The starting design was a 126-residue nanobody (VHH), modelled against the transcription factor Pcc1 from Methanomicrobiales. Every effect on binding described here was inferred from computed structures of the complex, and nothing was measured.

Target sequence, possibly a single domain of the protein: MRHEALFRFRSAHAEPLFHAVCPEMEGECNPRSKATCLLEPPDTLILAVHAADIAALRASLNMWLRLILVAEEMQELLNNQETIQ

Starting nanobody: DVQLVESGGGLVQAGGSLRVSCAASGRTDDIFLMGWFRQAPGKEREFVAAILWLDGTTYYADSVKGRFTISRDSAKNTVYLQMNSLKPEDTAVYYCAASVRPSVPSYDAEGEYNYWGQGTQVTVSS

Co-folded model of the target and the binder:
Amino acid sequence: MRHEALFRFRSAHAEPLFHAVCPEMEGECNPRSKATCLLEPPDTLILAVHAADIAALRASLNMWLRLILVAEEMQELLNNQETIQ
Amino acid sequence: DVQLVESGGGLVQAGGSLRVSCAASGRTDDIFLMGWFRQAPGKEREFVAAILWLDGTTYYADSVKGRFTISRDSAKNTVYLQMNSLKPEDTAVYYCAASVRPSVPSYDAEGEYNYWGQGTQVTVSS
């Protein structure tokens, strides 16, 4: 595939983010894009996306970045549950 | 269906240098990670170095940091391991490995690598 992007997410939650998001890449059915990810201990998640064209790249990035954002927000909520009274 | 062929092994004196190469052929489009492992006689195979194919990011075992350099030539689908300041304990069969898995939790775990070469012997004499 002719278009590629690589993102590094530095987060204290990198390992749970990996487990929340990256297994879905095993079932990816999109013929125009492919996502891969790597956990770089202790604090970094790598996302790589390969796509046939720019539109496919944008669509794939939008989807995976949204999933990572949601997963990170959930981890932050779990960690900050005590201070709101 | 990826074939990996190592070359460049041999005998070298302690303190010397050697470069080993690994050429990939076949279905190479899906290679995400390539690396080197080594196995000394009577020991388990251990991680040496890996390179992320997309951007060239490198990873090293602590025992080889500062002495070994992994690199690539993406036009030739070839990865190299430059080994400097060699020690007798570096004596091993060096194996090239490639991963095509979409999610890799541990770049240093041999189970994450789908394809393996036959190995090349590196011998470091005192």

Residues are numbered sequentially along each chain, without an antibody numbering scheme, and substitutions always refer to the binder.

The nanobody sat across the target's strands and a helix. In CDR1, D30 formed a salt bridge with target K34, and F32 lay against target T36, C37 and L38. CDR2 covered more strand surface, including target E4, L6, R8, E40 and I46. In CDR3, P102 and V104 made backbone hydrogen bonds with target C37 and L39, while P102 and its neighbours S103 and P105 met the helix at target F18, C22, M25 and E26. This design was the first parent sequence, meaning the best so far, from which each round was made and against which it was judged.

Round 1 made F32L in CDR1, replacing the ring that lay on target T36, C37 and L38. Predicted affinity was maintained, and the parent sequence stayed. The leucine only grazed target T36 and C37, and binder L52 lost contact with target I46, so the ring's packing was apparently dispensable.

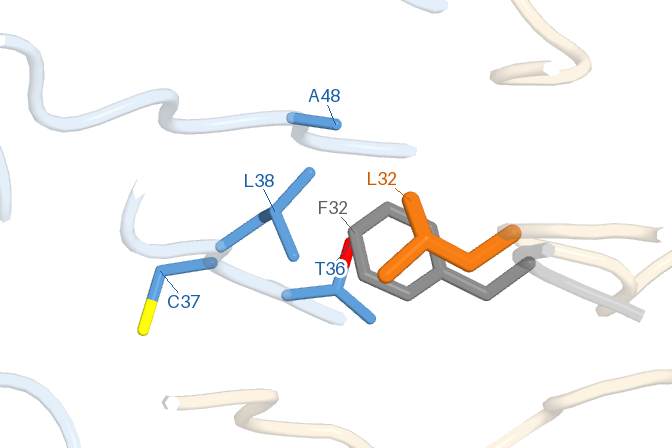
F32L near target T36, C37, L38 and A48, with the old side chain gray, the new one orange and target residues blue. Here and below, any dashes link polar atoms that lie close in one sampled model; the discussion ignores those that don't recur across predictions.

Round 2 tried L52W, at a CDR2 leucine resting on target I46. It seemed to hurt modelled binding badly and was dropped. The complex had no reliable predicted arrangement, so new contacts could not be read. Tryptophan was probably too bulky for a space that suited leucine.

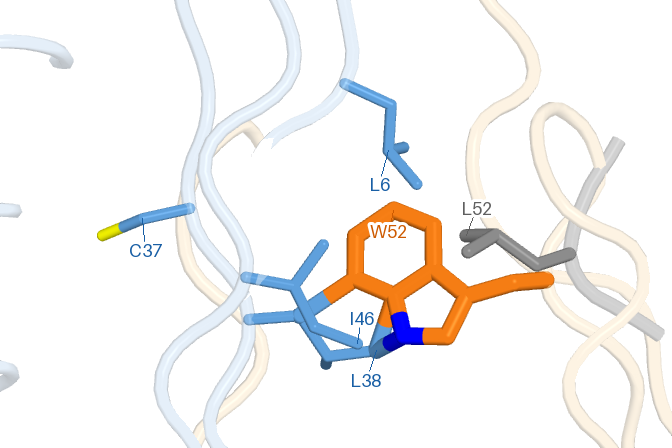
L52W with target L6, C37, L38 and I46.

Round 3 combined F32R+L54W+Y59N. F32 lay on target T36 to L38, L54 on target E4 and L6, and Y59 against target L38 and E40, hydrogen bonding to the latter. The binder ended up with far worse predicted binding and no dependable placement. Added charge, added bulk or the loss of tyrosine's reach could each have been responsible.

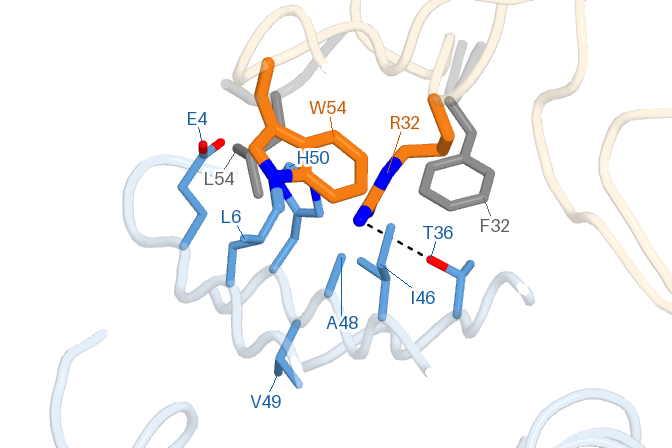
L54W and F32R among target E4, L6, T36, I46, A48 and H50.

Round 4 introduced D29W+F32L+S103A. D29 in CDR1 had no lasting contact, F32 covered target T36 to L38, and S103 touched target F18 and C22 while hydrogen bonding to target E26. Predicted affinity improved, and this became the parent sequence.

W29 now lay against target M1, K34 and H50, while L32 made only light contacts. A103 gave up the hydrogen bond but stayed on target F18 and C22, a nonpolar patch suited to a methyl group. Binder D30 also gained packing on target K34, L33 settled on target L38, and the V100 contact with target K34 became a backbone hydrogen bond. The tryptophan's new surface was a plausible source of the gain, although neither it nor the alanine was tested alone.

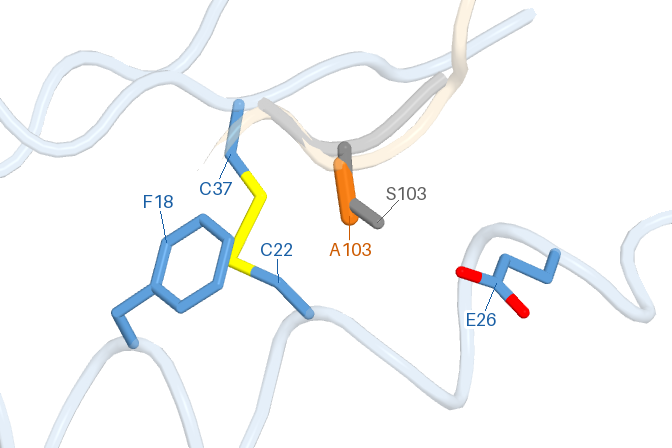
S103A beside target F18, C22, E26 and C37.

Round 5 brought D30H+V100F+R101G. D30 held the salt bridge to target K34, V100 had a backbone hydrogen bond to that lysine, and R101, next along CDR3, brushed target T36. The set seemed to help modelled binding, and all three were carried forward.

H30 rested on target K34 and H50, F100 lightly touched target K34 and T36, and G101 made no steady contact. The salt bridge was thus expendable here. Ring packing may have compensated, or removing an arginine near the target's lysine may have helped.

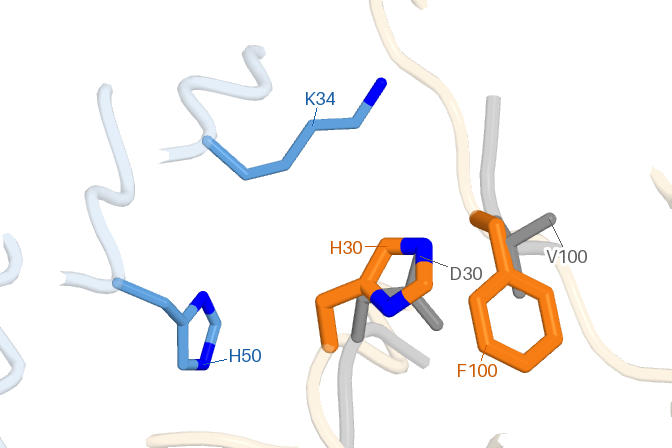
D30H and V100F near target K34 and H50.

Round 6 tested L32N+L54Y+Y107F. L32 sat on target T36, L54 on target E4 and L6, and Y107 in CDR3 skimmed target L38 and P41. The variant was predicted to bind much worse and could not be placed confidently. As in round 3, a large ring at position 54 may have crowded the strands, but the other substitutions confounded that reading.

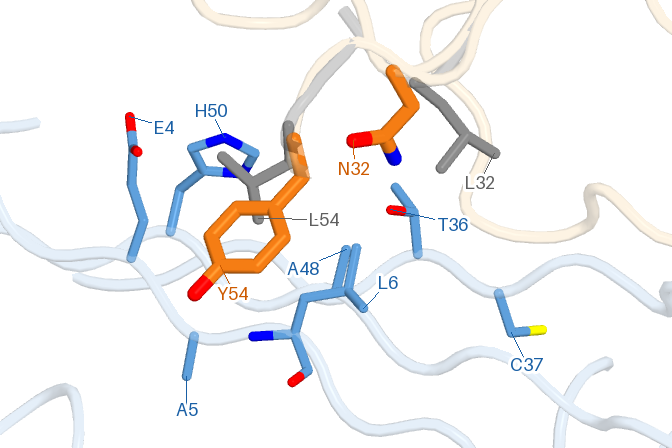
L54Y and L32N, overlaid on the earlier pose, with target E4, L6, T36 and H50.

Round 7 made L33I+L54D+Y59R. L33 touched target L38, L54 covered target E4 and L6, and Y59 met target L38 and E40. Predicted affinity worsened sharply, leaving no trustworthy pose. Aspartate would have put a negative charge near target E4 while removing nonpolar packing, one possible cause among the three.

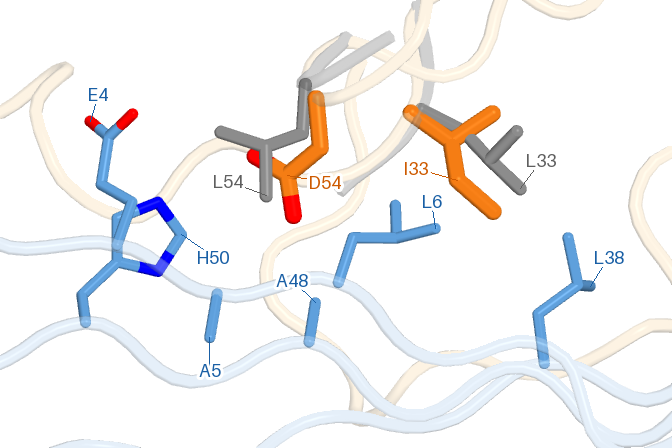
L54D and L33I, overlaid on the earlier pose, with target E4, L6, L38 and H50.

Round 8 tried V104W alone. This CDR3 valine leaned on target L38, and its backbone paired with target C37 and L39. The substitution seemed to hurt modelled binding severely.

W104 lay instead against target F18 and H19 on the helix, without the valine's backbone pairing. Binder P102 lost its bond to target C37 and its contact with M25, and binder A103 left target F18. New hydrogen bonds from binder F100 and S106 did not compensate. The large ring probably pulled the loop out of register, showing how a side chain can undo contacts made by the backbone.

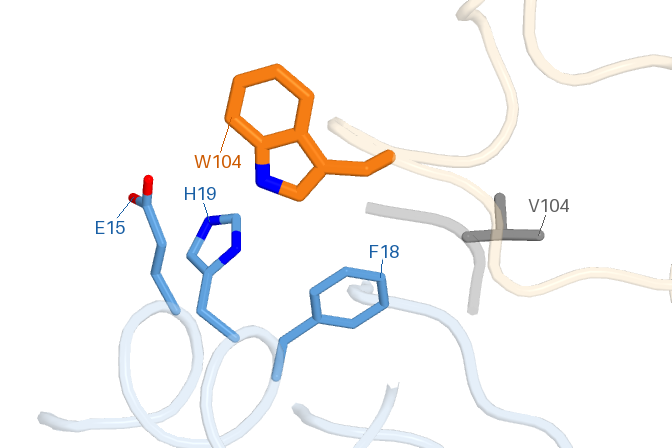
V104W near target E15, F18 and H19, with the old binder laid onto the new pose.

Round 9 combined Y59N+A103G+V104M. Y59 met target L38 and E40, A103 sat on target F18 and C22, and V104 paired with the target strand. The binder came out far worse in predicted binding, with its position uncertain. Glycine and methionine may have loosened the CDR3 pairing, since both favor strand geometry less than valine, though Y59 was also lost.

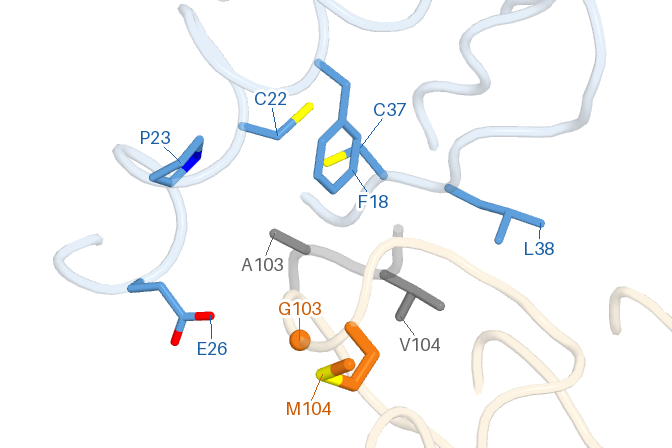
A103G and V104M, overlaid on the earlier pose, with target F18, C22, C37 and L38.

Round 10 introduced L32M+Y59H+F100L. L32 touched target T36, Y59 packed on target L38 and bonded to target E40, and F100 grazed target K34 and T36. Predicted affinity fell steeply, and no convincing complex emerged. Y59 had the most contacts to lose, making the shorter histidine a reasonable but unproven suspect.

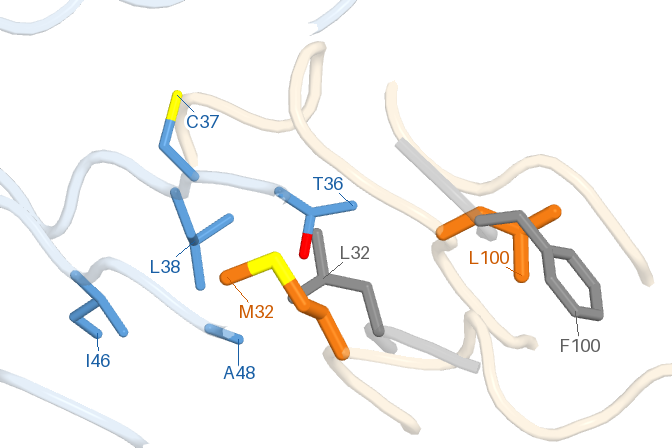
L32M and F100L near target T36, C37, L38, I46 and A48.

Round 11 tested L33T+V104S+P105G. Both L33 and V104 rested on target L38, and P105 on target F18. The trio seemed very damaging to modelled binding and gave no reliable pose. Together they removed nonpolar surface and probably made CDR3 more flexible.

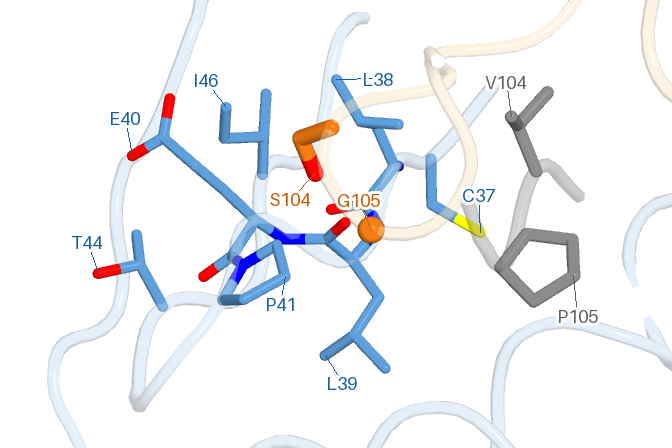
V104S and P105G, overlaid on the earlier pose, with target C37 through P41.

Round 12 made D55L, at a CDR2 aspartate that touched target L6 and formed a salt bridge with target R8. The binder was predicted to bind far worse, with no settled placement. Leucine could in principle have packed on target L6 but could not pair with arginine, suggesting that the charge mattered.

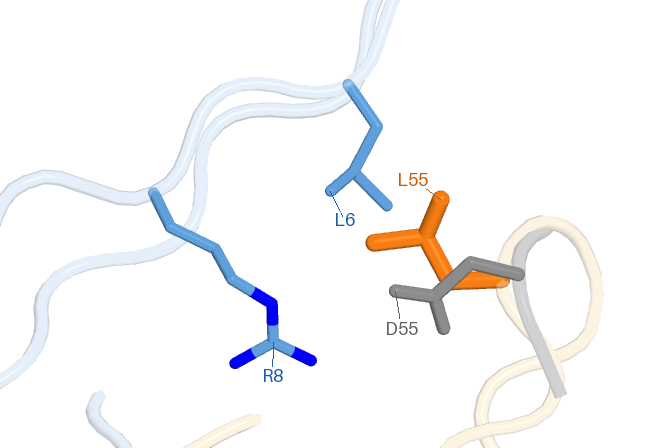
D55L, overlaid on the earlier pose, with target L6 and R8.

Round 13 tried D55W at the same partner of target L6 and R8. Predicted affinity worsened greatly, and the pose was again unreliable. Two differently sized nonpolar residues had now fared alike, pointing to the lost salt bridge as the shared cause.

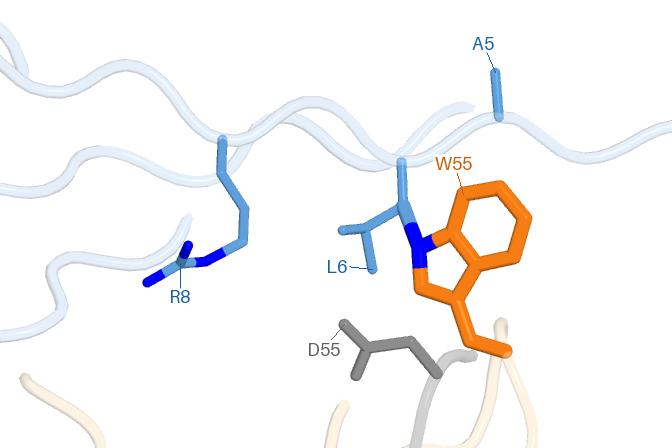
D55W with target A5, L6 and R8.

Round 14 brought L33F+L52Y+P102V. L33 touched target L38, and L52 now lay on target L6 and I46. P102 contacted target M25, E26 and T36, with a backbone bond to target C37. These seemed to hurt modelled binding heavily, and no credible arrangement was found. Tyrosine may have crowded position 52 as tryptophan appeared to, or losing proline may have relaxed CDR3.

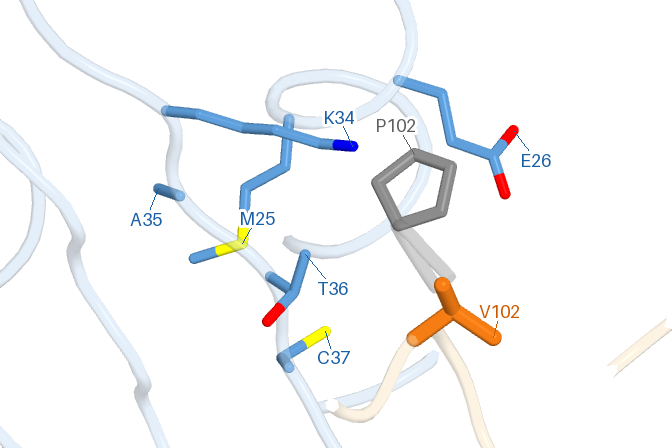
P102V among target M25, E26 and K34 through C37.

Round 15 tested T58P, at a CDR2 threonine with no steady target contact. The binder ended up with better predicted binding and became the parent sequence. The proline made no steady contact either, so contacts did not explain the gain. It may have stiffened the backbone between binder T57 and Y59, which both hydrogen bonded to the target.

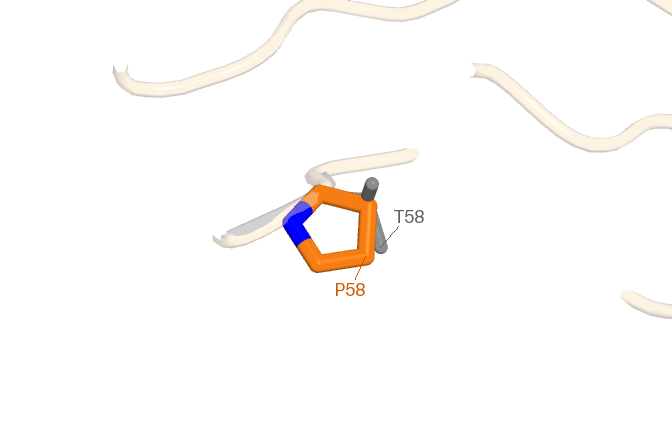
T58P, with no target residue close enough to be drawn.

Round 16 combined L52N+T57Y+P102V. L52 lay on target L6 and I46, T57 hydrogen bonded to target R8, and P102 spanned the target's helix and strand. Predicted affinity dropped markedly, with no dependable pose. Each substitution altered an established contact, so none could be singled out.

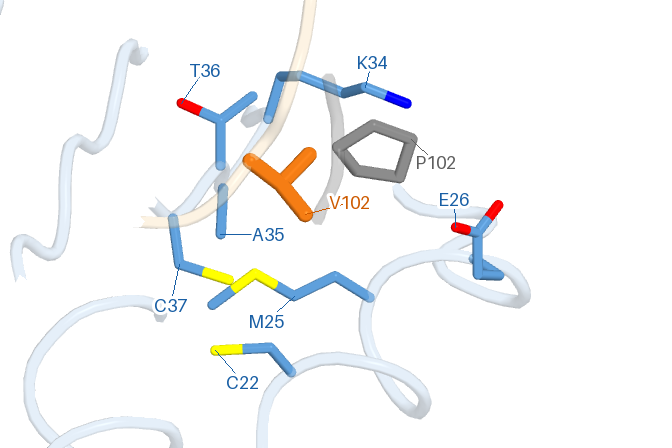
P102V, overlaid on the earlier pose, with target C22, M25, E26, T36 and C37.

Round 17 made Y107D, where the CDR3 tyrosine now rested on target P41. It seemed to hurt modelled binding greatly. The aspartate had no lasting contact, binder H30 left target K34 and H50, and binder L52 left target I46, despite new contacts from binder L32, F100 and P102. The ring may have steadied the whole orientation, or the new charge may have been unwelcome near target E40.

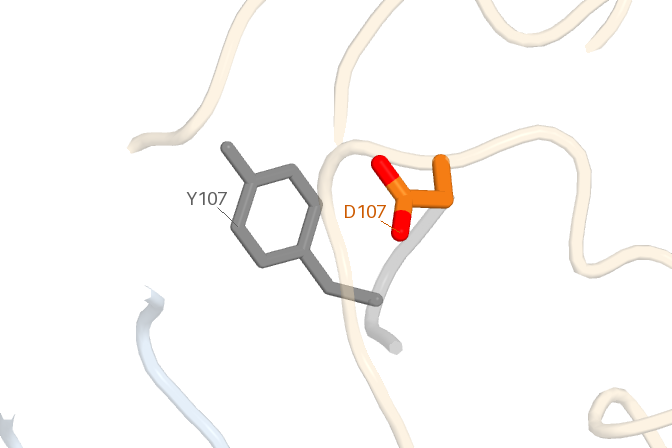
Y107D, with the old binder laid onto the new pose and no target residue close enough to be drawn.

Round 18 tried H30Q+L54N+Y59H. H30 lay on target K34 and H50, L54 now reached target E4, L6, A48 and H50, and Y59 met target L38 and E40. The binder was expected to bind far worse and had no confident placement. Lost packing at any of these positions could have accounted for that.

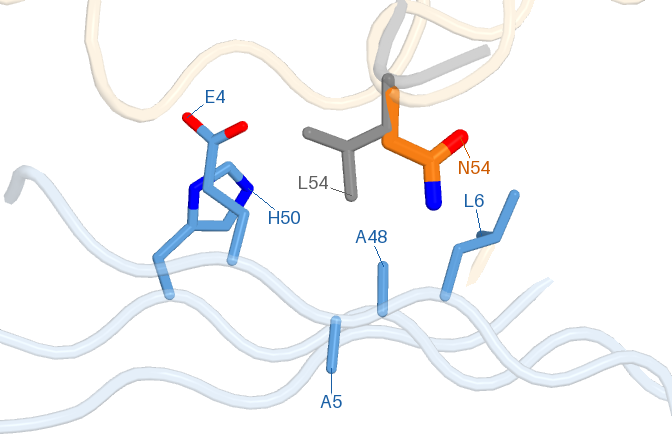
L54N, overlaid on the earlier pose, with target E4, A5, L6, A48 and H50.

The best design was therefore the one from round 15, carrying D29W+D30H+F32L+T58P+V100F+R101G+S103A. Its predicted binding was far better than the starting design's, and its interface was modelled with confidence.

Final nanobody: DVQLVESGGGLVQAGGSLRVSCAASGRTWHILLMGWFRQAPGKEREFVAAILWLDGTPYYADSVKGRFTISRDSAKNTVYLQMNSLKPEDTAVYYCAASFGPAVPSYDAEGEYNYWGQGTQVTVSS

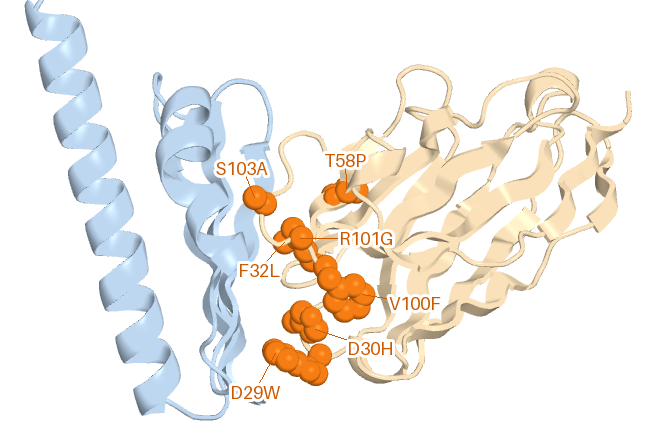
The final complex, with the target pale blue, the binder pale orange and side chains differing from the start as orange spheres.

The predictions favored a binder that kept its CDR3 backbone paired with target C37 and L39, using a compact valine at 104 and with P102, A103 and P105 against the helix. On the strands, they favored leucine at 52 over target L6 and I46, and an acidic residue at 55 facing target R8. A ring at 107 against target P41 also appeared important. Binder L33, L54, T57 and Y59 looked worth keeping, though they were only ever changed in combinations.

Predicted gains came with sets that placed rings at 29 and 30, against the patch formed by target M1, K34 and H50, and with proline at 58, which touched nothing steadily. Position 32 accepted either phenylalanine or leucine. The clearest things to avoid were tryptophan at 52 or 104, a nonpolar replacement for D55, and aspartate at 107.